Interviewer: The binder covers a surface of short helical stretches and loops on a DUF952 domain-containing protein from Bacteroidota.

The target sequence is: MMLLHHIVTPEWWAKFEGLSHYESETLAQETFIHFSTPEQVEGTLNRFFVGVPRLILLHINQDLLEAELKFESAGDHGVFPHLYGKLNMSAVTQVEVIQPDTDGIWKR

The starting minibinder is: MKRKEKEEVYREIKEYVGKYLRELDPDGLLEFLDEVEKRLPEYSDVIEEAKRAVRIVKKISDEEEFQSKLASVGARFFMRFYLKLFSDPDEDQ

Computed backbone of the complex, before any changes:
Amino acid sequence: MMLLHHIVTPEWWAKFEGLSHYESETLAQETFIHFSTPEQVEGTLNRFFVGVPRLILLHINQDLLEAELKFESAGDHGVFPHLYGKLNMSAVTQVEVIQPDTDGIWKR
Amino acid sequence: MKRKEKEEVYREIKEYVGKYLRELDPDGLLEFLDEVEKRLPEYSDVIEEAKRAVRIVKKISDEEEFQSKLASVGARFFMRFYLKLFSDPDEDQ
């Protein structure tokens, strides 16, 4: 069983609580939802979520995904999981609140 | 642009954009983005998208919605800028 993650703001996540499927804020524009492997989370947070005081980290069971998952190149930082479609909530195994340290640096 | 220069540019982007996001300062962010666009006009597509989004977010009166939407604009800008900056071939190759 392979664990994947999705990073989302609490306000956006709240719009989907109780629904059967989740979509990221940019899904319509980009055609896929950005995921991270556990090893990619800290780097993604510190690269793209600078200045953000609190986020939701979804824990996702890859084996339960309904939409197509592709591992695609993101420049020099490796291959990242992209979900081409909505995230079925039945694949979400944990909803974790995360915050940076007092210096604003994300640690995982 | 050389690889070392790309890294310095992105470090500067994180420092200043991150600062304006932490301070919840859309006007400072817009001014900084204007300066980056003048220096790097080939990034105008990414920068103009961010500026339009910041102007929309600036009008939000609910504090929680404003903070969340500003964070989302920042994250999208960082991702698009990063991908464009590091996906182009390095000039020192």

What does that surface offer?

Designer: A hydrophobic stretch, F48, F49, V50, G51 and V52, with charged residues such as E11, E25, E30, R47 and D76 around it. The binder meets it with helices 1 and 4. All the structures and binding effects I describe are computed predictions, with no laboratory measurement behind them.

Interviewer: Relative to the start, our running best, would R22→H + M79→T be expected to raise or lower binding?

Designer: Lower it, most likely, and by a lot. The binder's R22 lies against target G51, and its M79 against target H34 and F48. Threonine may be too short to replace methionine, but this candidate has no reliable bound structure, and either change could be responsible.

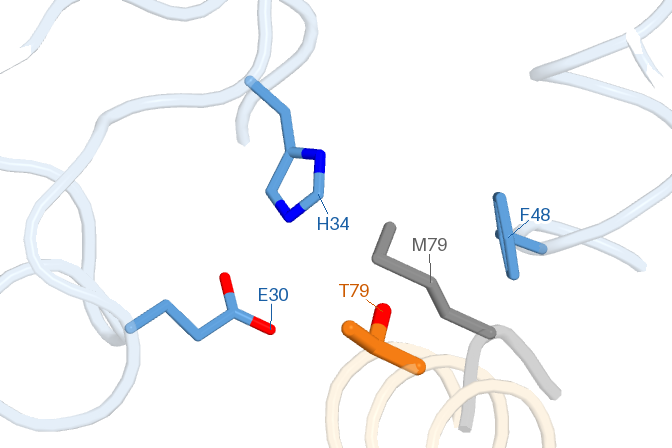
M79→T, with the old side chain in gray, the new one in orange, and target E30, H34 and F48 in blue. Only one of the repeated predictions is pictured each time, with dashes for its possible hydrogen bonds; the text follows the consensus of the predictions, so the two can differ.

Interviewer: Does G18→F + M79→L tend to improve or spoil binding?

Designer: It is predicted to spoil it badly. The binder's G18, in helix 1, just grazes target V50 and G51, so a phenyl ring may find no room. Leucine keeps position 79 hydrophobic but adds a branch. With no dependable placement for the candidate, I cannot separate these effects.

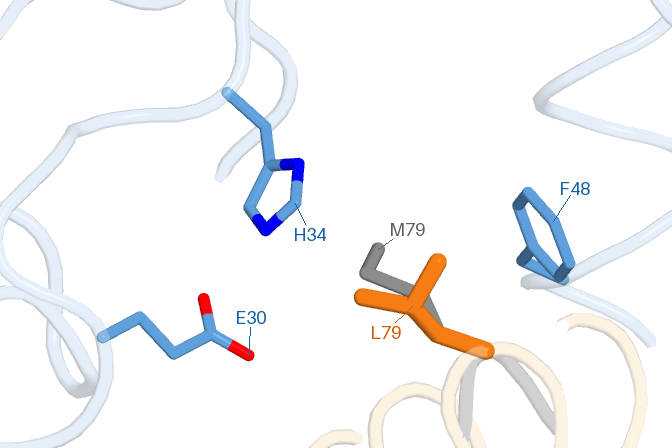
M79→L beside target E30, H34 and F48.

Interviewer: Does binding rise after Y10→W + M79→Q?

Designer: No, predicted binding falls steeply, and the new contacts are uncertain. The binder's Y10 rests on target R47 and hydrogen-bonds to its backbone. Tryptophan lacks tyrosine's hydroxyl, while glutamine would bring a polar amide to target F48. Both are plausible costs.

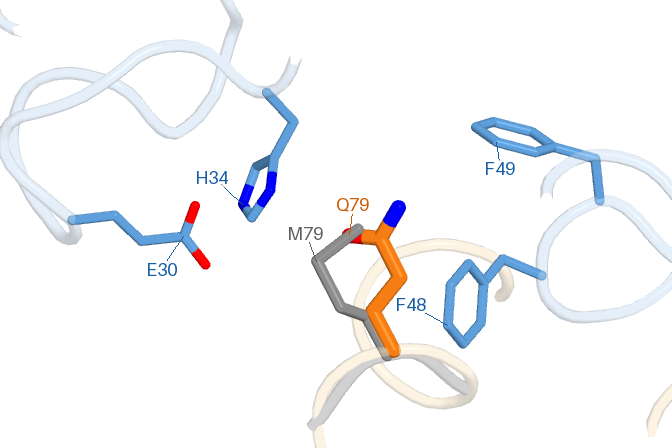
M79→Q with target E30, H34, F48 and F49.

Interviewer: Is S72→L + Y82→T an upgrade over the running best?

Designer: No, it's a large predicted downgrade, with no settled binding position. On helix 4, S72 hydrogen-bonds to target E25, which a leucine side chain cannot do. Y82 lies against target R47, F48 and H77 and hydrogen-bonds to that histidine, a span threonine probably cannot cover.

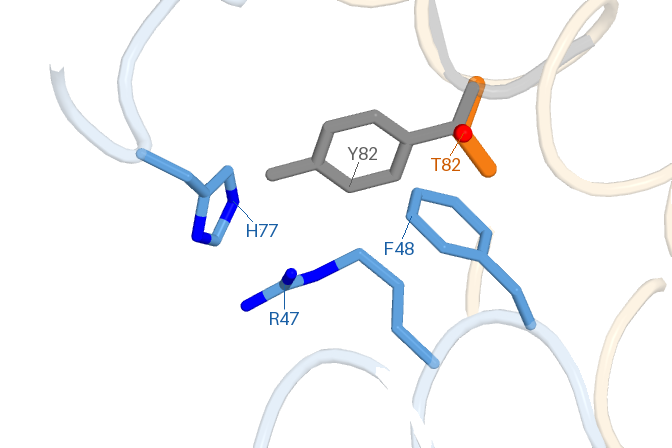
Y82→T beside target R47, F48 and H77.

Interviewer: Does A75→L push affinity up or down?

Designer: Down, sharply, in the prediction. The binder's A75 sets its methyl group against target F49. The leucine version cannot be placed with confidence, and I infer that helix 4 sits too close here for a bigger side chain, even a hydrophobic one.

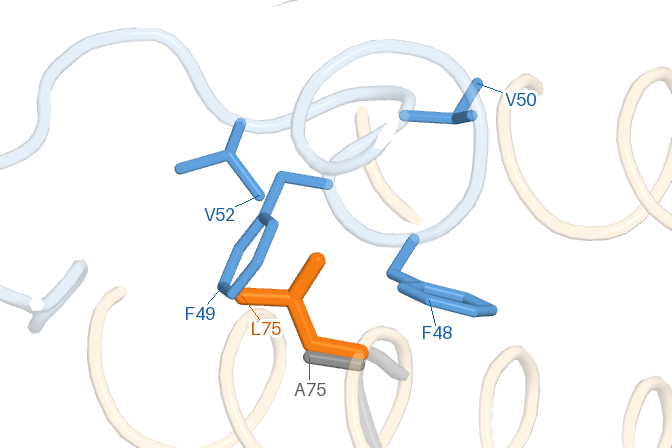
A75→L with target F48, F49, V50 and V52.

Interviewer: Is binding impaired by R22→N?

Designer: Yes, predicted binding is impaired, and the bound arrangement becomes uncertain. Arginine's long side chain can lie over target G51, where the backbone is exposed. Asparagine is probably too short to do that.

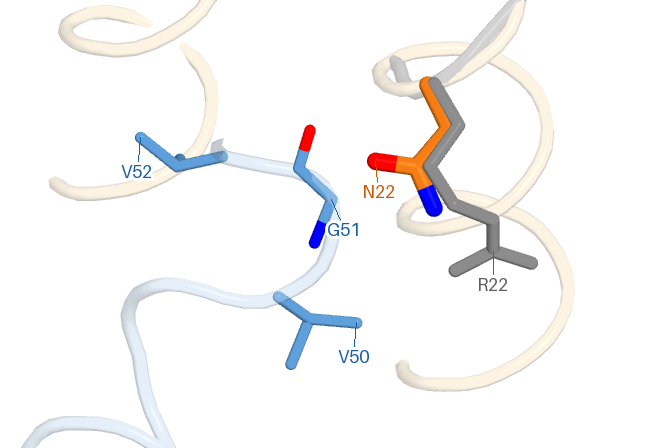
R22→N near target V50, G51 and V52.

Interviewer: Would E64→K + Y82→Q be expected to raise or lower binding?

Designer: Lower it, most likely, and no clear complex emerges. The binder's E64 has no consistent target partner at this stage, so I suspect the loss of the ring at 82 from target R47, F48 and H77. The charge reversal could also contribute.

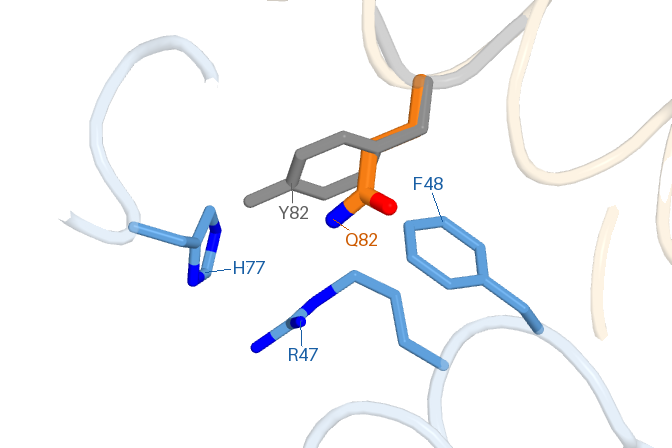
Y82→Q beside target R47, F48 and H77.

Interviewer: Does G18→S tend to improve or spoil binding?

Designer: It spoils modelled binding severely, leaving no trustworthy placement. Here the glycine is changed alone, and even a small side chain is costly. Its contact with target V50 and G51 is faint, so its value may lie in letting helix 1 approach that loop.

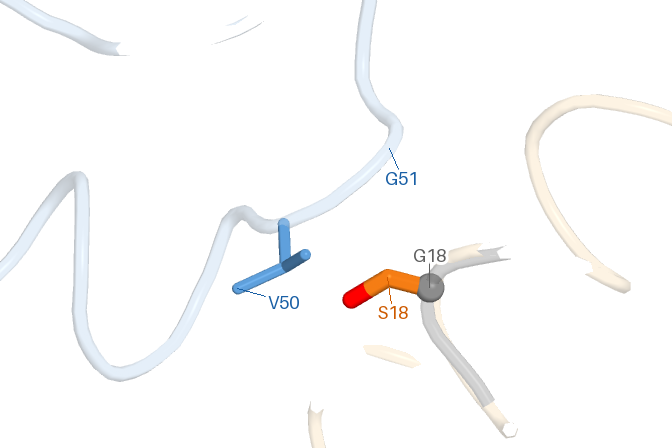
G18→S next to target V50 and G51.

Interviewer: Does binding rise after E15→K?

Designer: Yes, it is predicted to rise, and this candidate becomes the running best. Neither residue at this helix 1 position keeps a target contact, so contacts don't explain the gain. A more positive binder might suit the target's acidic residues at a distance.

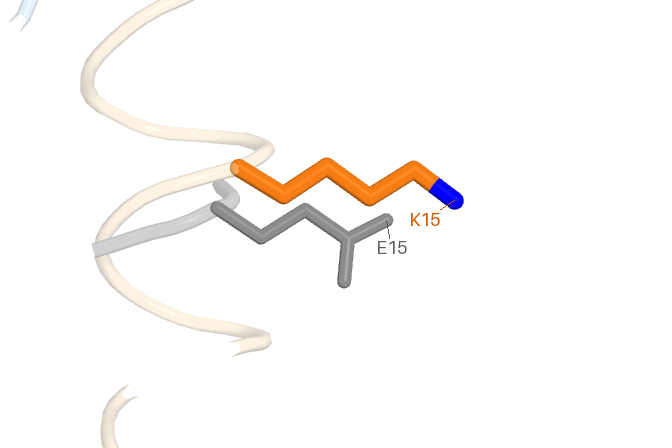
E15→K, with no target residue near enough to draw.

Interviewer: With K15 carried forward, is K14→R + L83→V an upgrade?

Designer: No, it's a major computed downgrade, without a reliable bound structure. The binder's K14 leans on target V50, and its L83 only brushes target A74. Arginine's broader tip may fit poorly, or valine may be less comfortable in helix 4, conservative as both changes look.

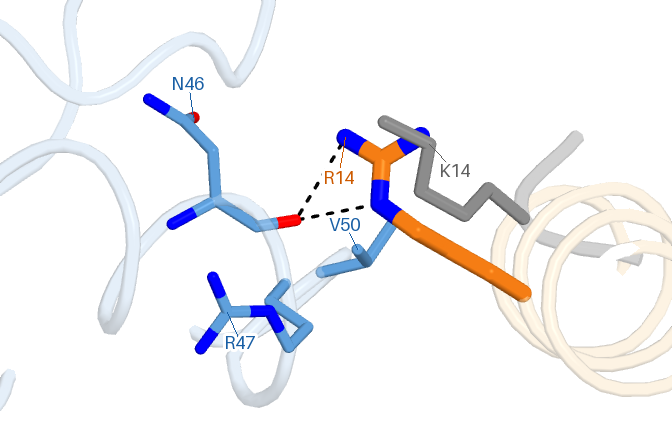
K14→R with target N46, R47 and V50.

Interviewer: Does K14→Y + A71→M push affinity up or down?

Designer: Far down, as modelled. The binder's K14 and A71 meet target V50 and V52, respectively. Both replacements add bulk against the same loop, so crowding is a reasonable guess, though the new contacts are unresolved.

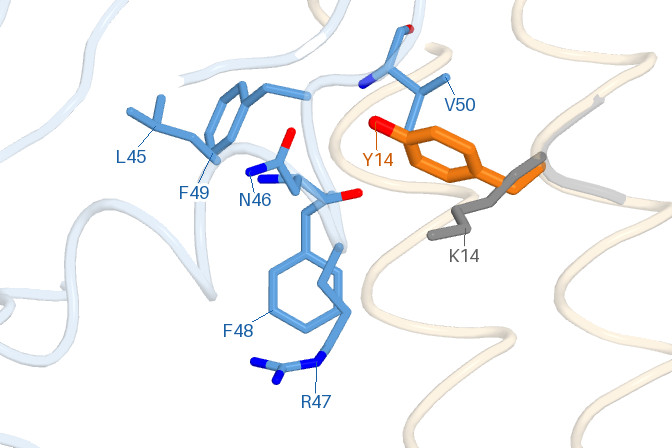
K14→Y beside the target stretch from L45 to V50.

Interviewer: Is binding impaired by L29→F + E31→S?

Designer: Not at all; predicted binding is greatly enhanced, and both changes join K15 in the running best. These helix 2 positions hold no lasting target contact before or after, so the interface offers no direct explanation. One or both may help the binder's own fold support its binding helices.

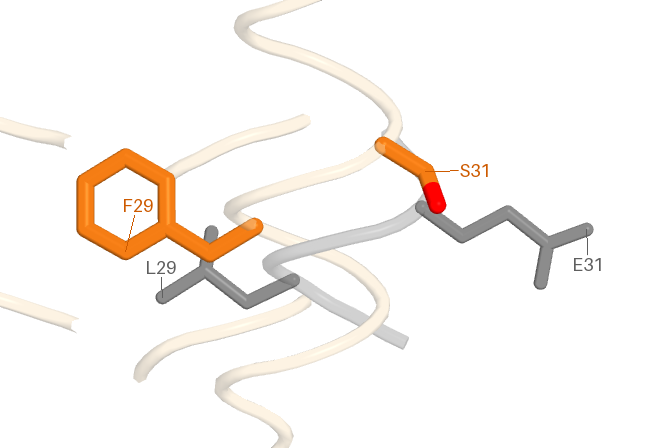
L29→F + E31→S, with no target residue within drawing range.

Interviewer: Relative to that running best, would R22→Y + Y82→V be expected to raise or lower binding?

Designer: Lower it greatly, most likely, with no convincing placement. The pair disturbs both binding helices, replacing the arginine over target G51 and the ring against target R47, F48 and H77. Valine probably covers too little, but its effect isn't isolated.

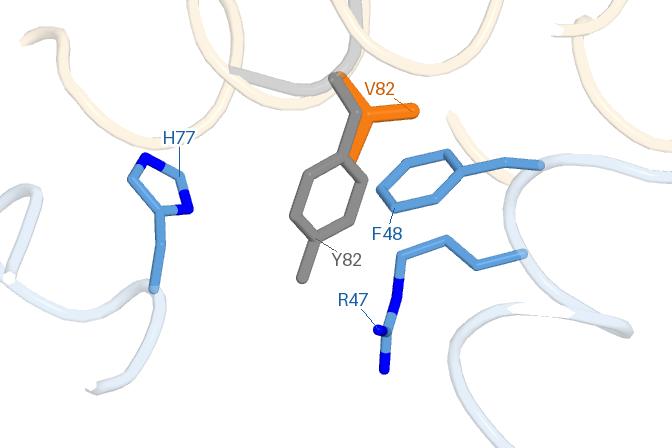
Y82→V beside target R47, F48 and H77.

Interviewer: Does Y43→F + F78→L tend to improve or spoil binding?

Designer: It tends to improve it in the prediction, so both changes enter the running best. The binder's F78 touches target F48 and V50, whereas L78 keeps only F48. Meanwhile, binder K14 gains a hydrogen bond to the backbone of target N46 and contact with R47, and binder L83 settles onto target A74. The smaller leucine may let the helices seat better, though position 43, in a binder loop with no steady target partner, could matter too.

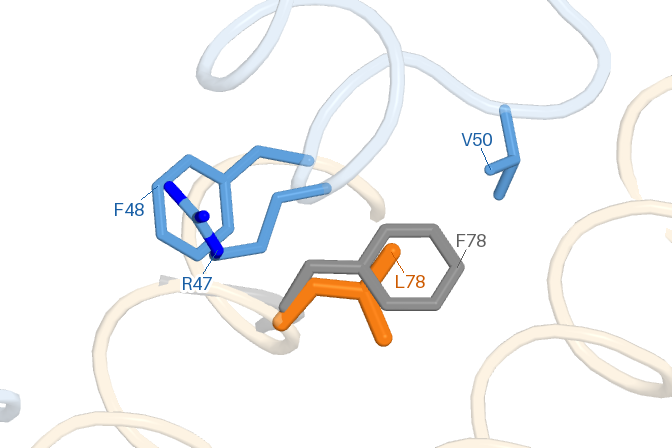
F78→L with target R47, F48 and V50.

Interviewer: Does binding rise after G18→I + L83→N?

Designer: No, computed binding falls a long way. I18 presses on target V50, while N83 gives up target A74 and merely skims E30. The binder shifts: its R3 and R76 gain contact with target D76 and E25, but its Y10 and K14 lose their packing against R47, and its L21 leaves G51. Isoleucine may be wedging helix 1 away, consistent with the other replacements of that glycine.

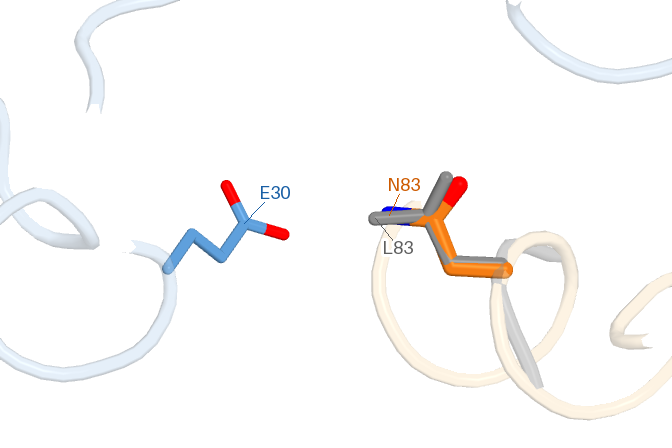
L83→N near target E30.

Interviewer: Is K69→R + S72→G an upgrade over the running best?

Designer: No, it's a steep predicted downgrade. The binder's K69 and S72 both hold target E25, by a salt bridge and a hydrogen bond. The candidate sits differently, with R69 against target N46 and G72 faintly touching R47 and F48. That suggests the paired grip helps position helix 4, although glycine may also loosen the helix itself.

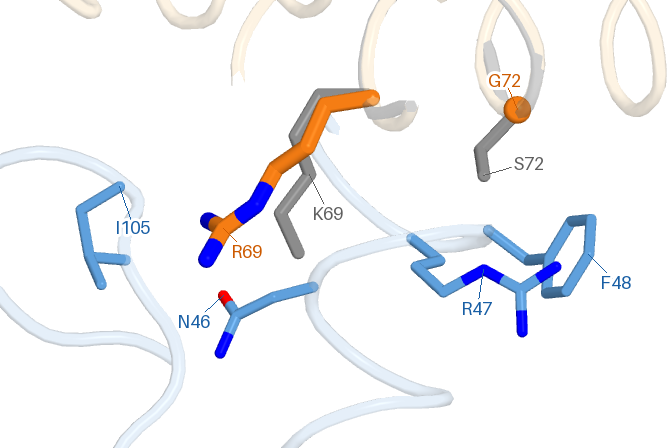
K69→R + S72→G with target N46, R47, F48 and I105.

Interviewer: Does Y82→M push affinity up or down?

Designer: Down, by a wide predicted margin, with no dependable complex. In the running best, Y82 rests against target R47 and F48. Methionine is hydrophobic but has no flat ring. Threonine, glutamine and valine here also appear in losing candidates, so I infer that the aromatic shape matters.

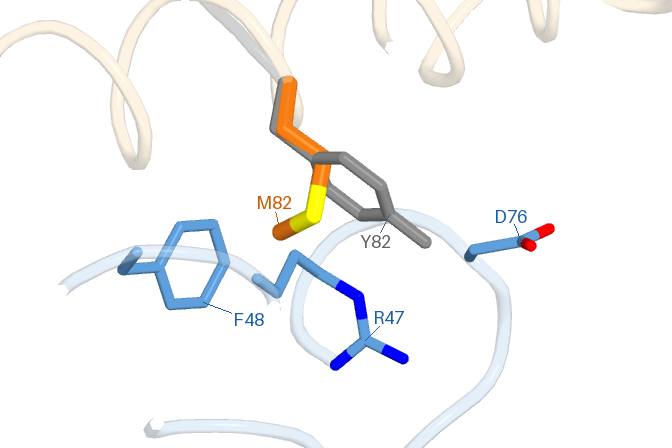
Y82→M beside target R47, F48 and D76.

Interviewer: Which candidate is best overall?

Designer: The one carrying E15→K + L29→F + E31→S + Y43→F + F78→L. It is predicted to bind far better than the start, with a confidently modelled interface, although only L78 among those residues steadily touches the target.

Its sequence is: MKRKEKEEVYREIKKYVGKYLRELDPDGFLSFLDEVEKRLPEFSDVIEEAKRAVRIVKKISDEEEFQSKLASVGARFLMRFYLKLFSDPDEDQ

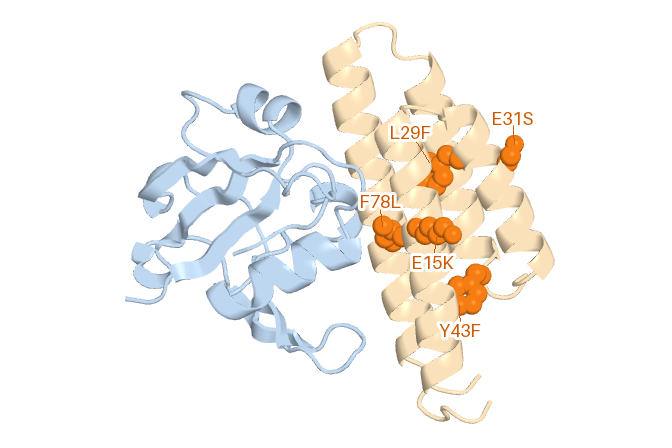
The whole final complex, with the target in pale blue, the binder in pale orange, and side chains that differ from the start as orange spheres.

Interviewer: What does this target want from a binder?

Designer: The predictions favor a closely fitted hydrophobic face on helix 4. That means small alanines at 71 and 75 against target V52 and F49, leucine at 78 against F48, flexible methionine at 79 against H34 and F48, tyrosine at 82 against R47 and F48, and leucine at 83 against A74. The case for A75 and Y82 is firmest, since each is changed alone; M79 is only replaced alongside other changes.

Around that face, the favored design matches the target's acids with basic or hydroxyl side chains: binder R3 with target D76, S68 with E11, K69 and S72 with E25, and R76 with E30. On helix 1, it keeps Y10 and K14 hydrogen-bonded to the target backbone at R47 and N46, glycine at 18, and the long side chains of L21 and R22 over target G51.

The predictions argue against adding bulk at binder positions 18 or 75, shortening R22, removing the ring at 82, or disturbing the pair that holds target E25. They favor keeping those contacts and also varying positions that don't touch the target.